The target is an ACT domain-containing protein from Elusimicrobiota, possibly a single domain of it: MAISVVKQYSVFLINEPGALKNFAELFVRENVDVIAISQDVRYDAAVVRLAIKYEQEISHALTKAGFTSVKTDAICLDAPNRVGLIRDIGSVLSNNGINITTIYGTAGAGTDSRWIIVVNDITKALNALEASGLFN

The starting binder is a 120-residue nanobody (VHH): EVQLVESGGGLVQAGGSLRLSCAASGFTDSSYYMTWYRQAPGKEREWVAAITNDGNTNYADSVKGRFTISRDNSKNTVYLQMNSLKPEDTAVYYCNVSYYNPYGKKEEYWGQGTQVTVSS

Residues are numbered sequentially along each chain, not by an antibody scheme. All structures and binding effects here are computed, and experiments might show otherwise.

The site centres on a helical stretch of the target, I122 to S132. In the starting nanobody, CDR1 residue S31 hydrogen-bonds through its backbone to target N127, and Y33 lies against target N127, E130 and A131. Framework W47 covers target S132, G133 and N136. In CDR2, A50 meets target A131, D54 forms a salt bridge with target K124, and N56 and N58 hydrogen-bond to target N96 and the A131 backbone, respectively. CDR3 residues Y100 and K106 converge on target E130, with Y100 also reaching target I3, V5 and L126.

## Variant 1: A50M, Y103R

Together, A50M (CDR2) and Y103R (CDR3) are predicted to be strongly deleterious. No reliable complex is modelled. A50 sat against target A131, where methionine may be too bulky, while Y103 only grazed target Y54. Neither substitution can be blamed individually, and the starting design remains the current lead.

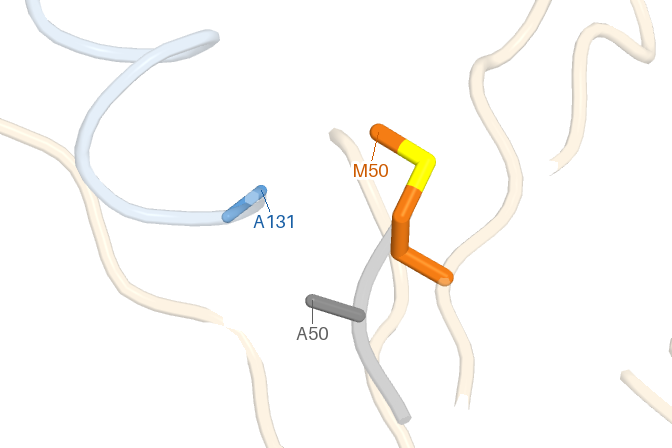
A50M beside target A131, with the old side chain gray, the new one orange and the target blue. Dashes in these pictures mark polar contacts in a single prediction; the discussion ignores those that don't recur across predictions.

## Variant 2: G104L

With G104L in CDR3, predicted binding is improved. Glycine hardly reached target V5 and Y54, whereas leucine rests against both, and against target D73 and I122. Covering this largely nonpolar patch probably outweighs the loss of the hydrogen bond from binder Y100 to the target I3 backbone. This variant becomes the current lead.

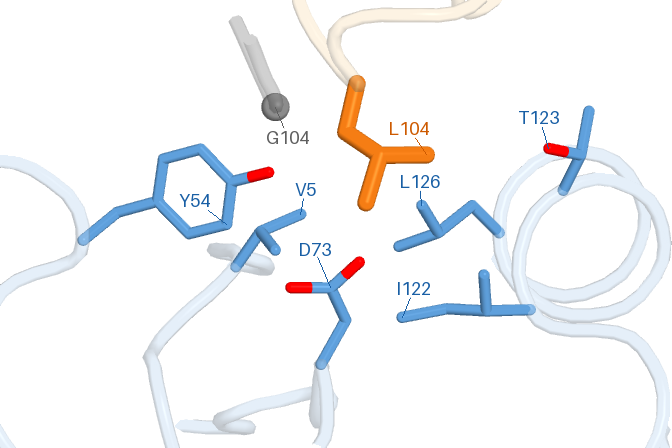
G104L among target V5, Y54, D73, I122, T123 and L126.

## Variant 3: D54S, K106R

Predicted affinity decreases with D54S (CDR2) and K106R (CDR3). Arginine preserves lysine's packing and salt bridge with target E130, but the uncharged serine gives up the salt bridge to target K124. That loss is the likelier cause, although it is not tested alone. Neither substitution is kept.

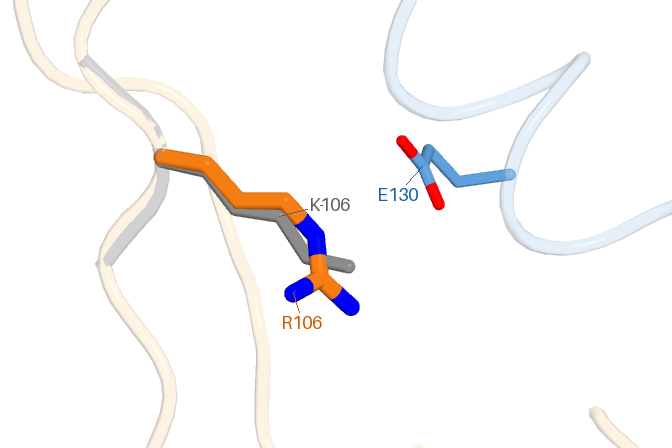
K106R beside target E130.

## Variant 4: Y33R, Y99D

The variant carrying Y33R (CDR1) and Y99D (CDR3) is predicted to bind far more weakly. Its placement on the target is uncertain, so new contacts cannot be assigned. Y33 lay across target N127, E130 and A131, while Y99 only brushed target N127, making the missing ring at 33 a plausible cause. The lead stands.

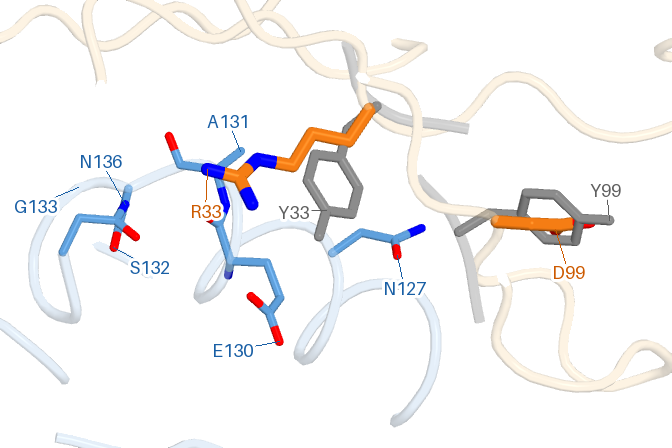
Y33R and Y99D laid onto the earlier design's pose, with target N127, E130, A131, S132, G133 and N136.

## Variant 5: Y33F, Y100K, L104I

Predicted binding is weaker with Y33F in CDR1 plus Y100K and L104I in CDR3. F33 keeps tyrosine's contacts. K100 trades a hydrogen bond to target E130 for a salt bridge and adds hydrogen bonds to target I3 and N127. However, I104 leaves the patch around target V5, and binder K106 no longer packs against target E130. The new polar bonds apparently fail to offset the lost packing, and the variant is dropped.

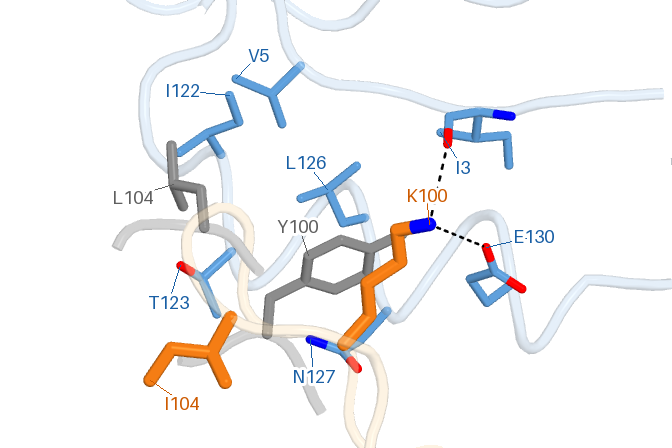
Y100K and L104I with target I3, V5, I122, T123, L126, N127 and E130.

## Variant 6: Y33K, T52S, K106P

Combining Y33K (CDR1), T52S (CDR2) and K106P (CDR3) greatly reduces predicted binding. No trustworthy pose emerges. T52 made only glancing contact, but the other substitutions remove a ring and a positive charge that both engaged target E130. Proline may also distort CDR3. None is retained.

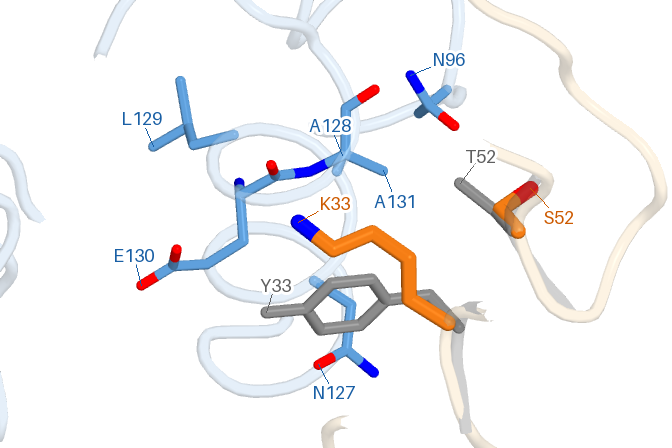
Y33K and T52S laid onto the earlier design's pose, with target N96 and N127 to A131.

## Variant 7: P102R

P102R in CDR3 is predicted to be neutral. Neither proline nor arginine contacts the target consistently, which suggests that the added charge finds no partner. The lead keeps proline.

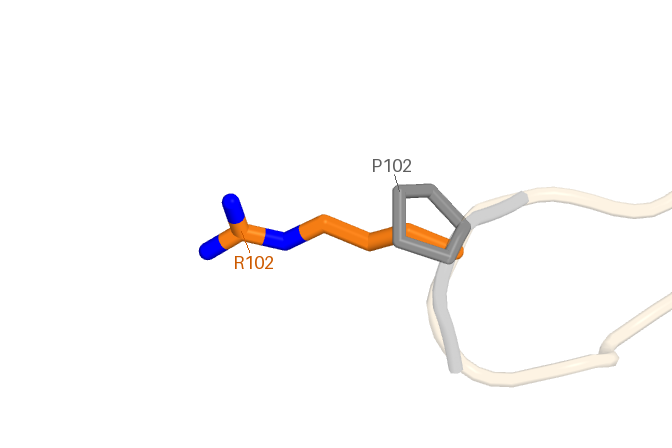
P102R, with no target residue close enough to be drawn.

## Variant 8: D54A, N58I, L104Y

With D54A and N58I in CDR2 and L104Y in CDR3, predicted affinity decreases. Y104 keeps leucine's contacts, reaches target L126 and hydrogen-bonds to target D73. Meanwhile, A54 cannot pair with target K124, I58 loses the hydrogen bond to the target A131 backbone, and binder N56 loses its bond to target N96. These CDR2 losses may mask any benefit from tyrosine. The lead is unchanged.

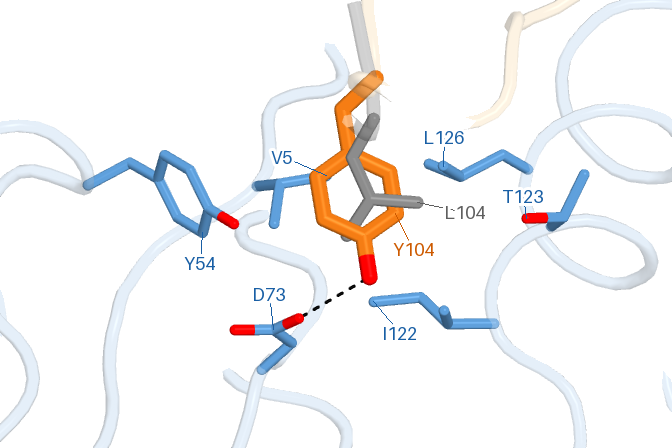
L104Y among target V5, Y54, D73, I122, T123 and L126.

## Variant 9: Y99K, L104F, K106P

The CDR3 substitutions Y99K, L104F and K106P are together predicted to be highly deleterious. The complex cannot be modelled with confidence. As in variant 6, proline removes the charge that paired with target E130, but changes beside target N127 (position 99) and V5 (position 104) could also contribute. All are discarded.

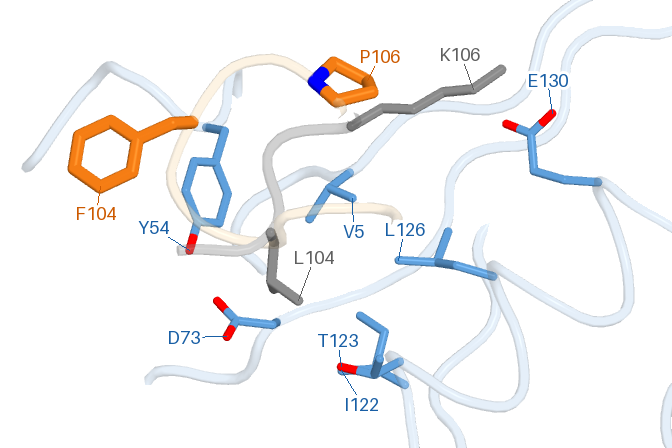
L104F and K106P laid onto the earlier design's pose, with target V5, Y54, D73, I122, T123, L126 and E130.

## Variant 10: N56K, N58Y, L104I

Predicted binding is reduced by N56K and N58Y (CDR2) with L104I (CDR3). K56 hydrogen-bonds to the target N95 backbone instead of N96. Y58 stays against target A131 and S132 without asparagine's hydrogen bond, and I104 loses target Y54. The salt bridge from binder D54 to target K124 also disappears, perhaps disturbed by the nearby lysine. The lead stays as it is.

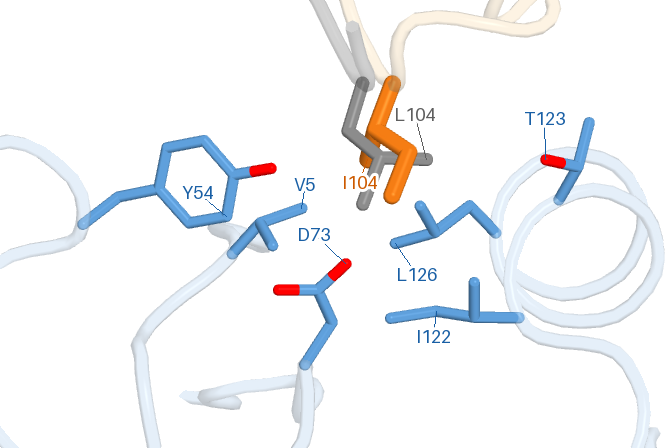
L104I among target V5, Y54, D73, I122, T123 and L126.

## Variant 11: Y99F

Y99F in CDR3 leaves predicted binding essentially unchanged. Either ring only skims target N127, so the hydroxyl seems to contribute little. Tyrosine is retained.

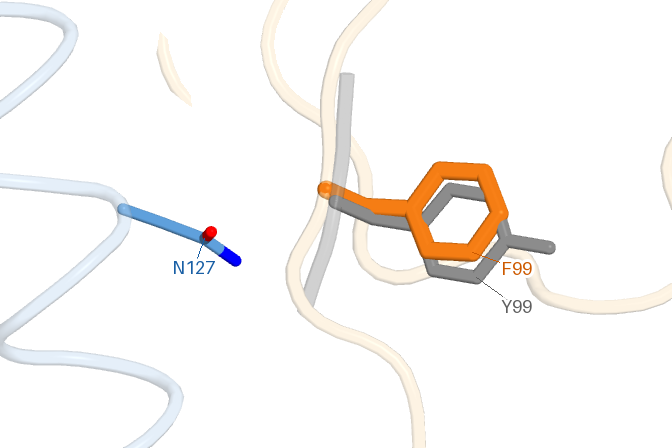
Y99F beside target N127.

## Variant 12: Y33D, Y99T

With Y33D (CDR1) and Y99T (CDR3), the nanobody is predicted to bind more weakly. T99 gains a hydrogen bond to target N127, but D33 touches only target A131 and brings negative charge near target E130. Binder D54 and N56 also lose their bonds to target K124 and N96, suggesting that the ring at 33 helps to seat CDR2. The pair is not adopted.

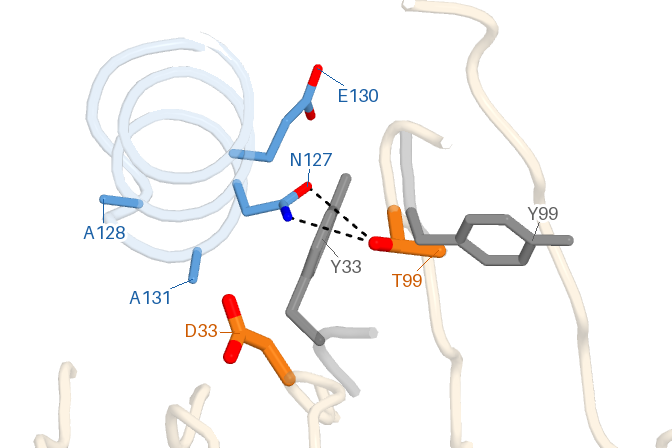
Y33D and Y99T with target N127, A128, E130 and A131.

## Variant 13: Y33H, N58L

Y33H (CDR1) with N58L (CDR2) is predicted to be deleterious. The smaller histidine ring loses target N127 and E130, and leucine cannot hydrogen-bond to the target A131 backbone. Both now rest only on target A131, and the bonds from binder D54 and N56 vanish again. The lead stands.

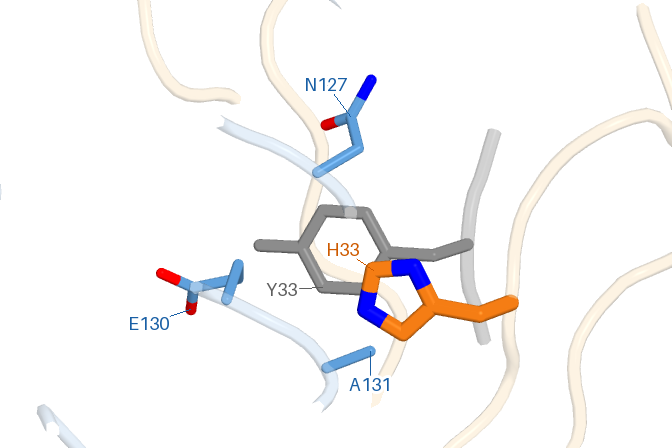
Y33H with target N127, E130 and A131.

## Variant 14: T52V, T57A, L104M

Predicted affinity increases with T52V and T57A in CDR2 and L104M in CDR3. Where threonine made only marginal contact, V52 settles against target N127, and binder N56 gains a hydrogen bond to the target N95 backbone. Position 57 has no lasting contact either way, while M104 keeps target V5 and Y54 but releases D73 and I122. A closer CDR2 fit may explain the gain, though no substitution is isolated. All three enter the current lead.

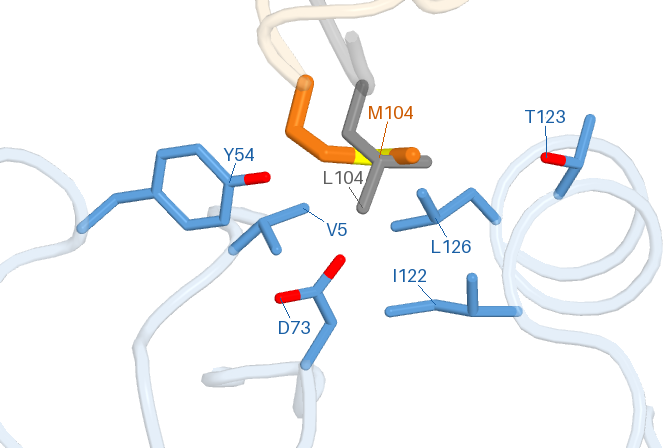
L104M among target V5, Y54, D73, I122, T123 and L126.

## Variant 15: S31D, S98G

With S31D (CDR1) and S98G (CDR3), predicted binding is stronger. D31 hydrogen-bonds to target N127 through its side chain, where serine used its backbone. Neither residue at 98 holds a target contact, and binder Y33 and N58 lose their packing against target A131. The carboxylate may suit the asparagine amide, but the contacts do not clearly explain the gain. Both substitutions are carried forward.

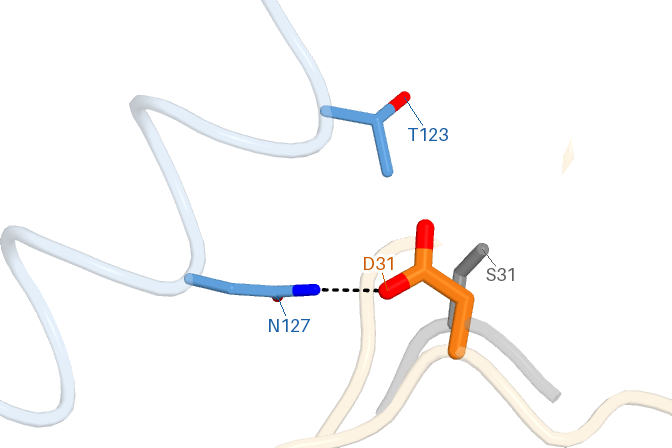
S31D with target T123 and N127.

## Variant 16: D31N, V52T, M104G

The combination of D31N (CDR1), V52T (CDR2) and M104G (CDR3) is predicted to bind more weakly. N31 loses the hydrogen bond to target N127, and G104 largely vacates target V5 and Y54, consistent with variant 2. T52 still meets target N127, so that contact does not require valine. New hydrogen bonds from binder N53 and Y100 apparently do not compensate, and the lead is kept.

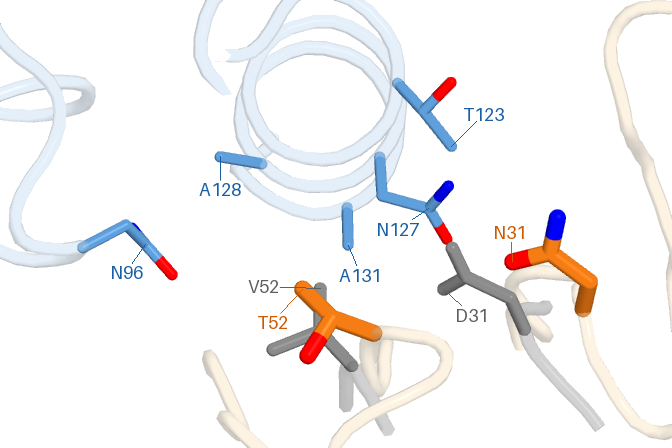
V52T and D31N with target N96, T123, N127, A128 and A131.

## Variant 17: P102Y

Predicted affinity is about the same with P102Y in CDR3. Tyrosine, like proline, only grazes target Y54, again suggesting a peripheral position. The substitution is not kept.

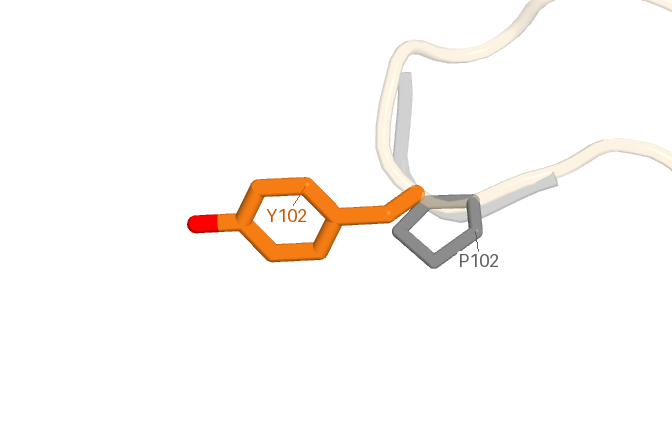
P102Y, with no target residue close enough to be drawn.

## The final design and what the target favors

The best design is variant 15, which differs from the start by S31D, T52V, T57A, S98G and G104M: EVQLVESGGGLVQAGGSLRLSCAASGFTDSDYYMTWYRQAPGKEREWVAAIVNDGNANYADSVKGRFTISRDNSKNTVYLQMNSLKPEDTAVYYCNVGYYNPYMKKEEYWGQGTQVTVSS

Its interface is modelled with confidence, and its predicted binding is far stronger than that of the starting nanobody.

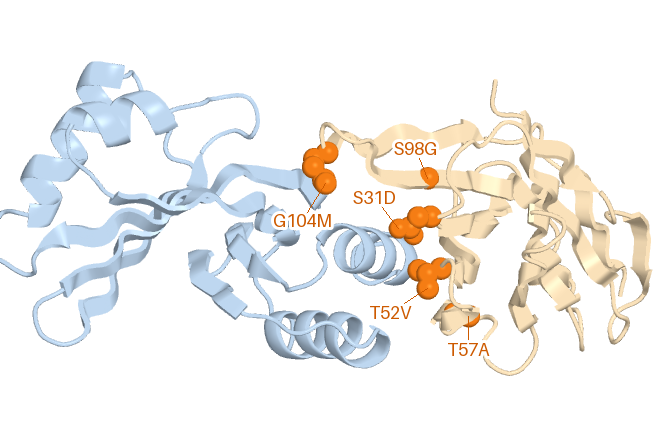
The final complex, with the target pale blue, the binder pale orange and side chains that differ from the start as orange spheres.

The predictions favor a nonpolar side chain at binder position 104 to cover target V5 and Y54. Leucine is the only substitution predicted to be beneficial on its own, and methionine also serves. Along the target helix, they favor tyrosines at binder 33 and 100 and a positive charge at 106 around target E130, with D31 and V52 against target N127. In CDR2, they favor an acid at 54 for target K124, and asparagines at 56 and 58 to hydrogen-bond with target N95, N96 and A131. Binder W47, never varied, covers the adjoining target loop.

Substitutions at binder 102, and Y99F, make little predicted difference. The predictions argue against glycine at 104 and, from combined substitutions only, against charged or smaller polar residues at 33, bulk at 50, loss of the acid at 54, hydrophobic replacements at 58, isoleucine at 104 and proline at 106.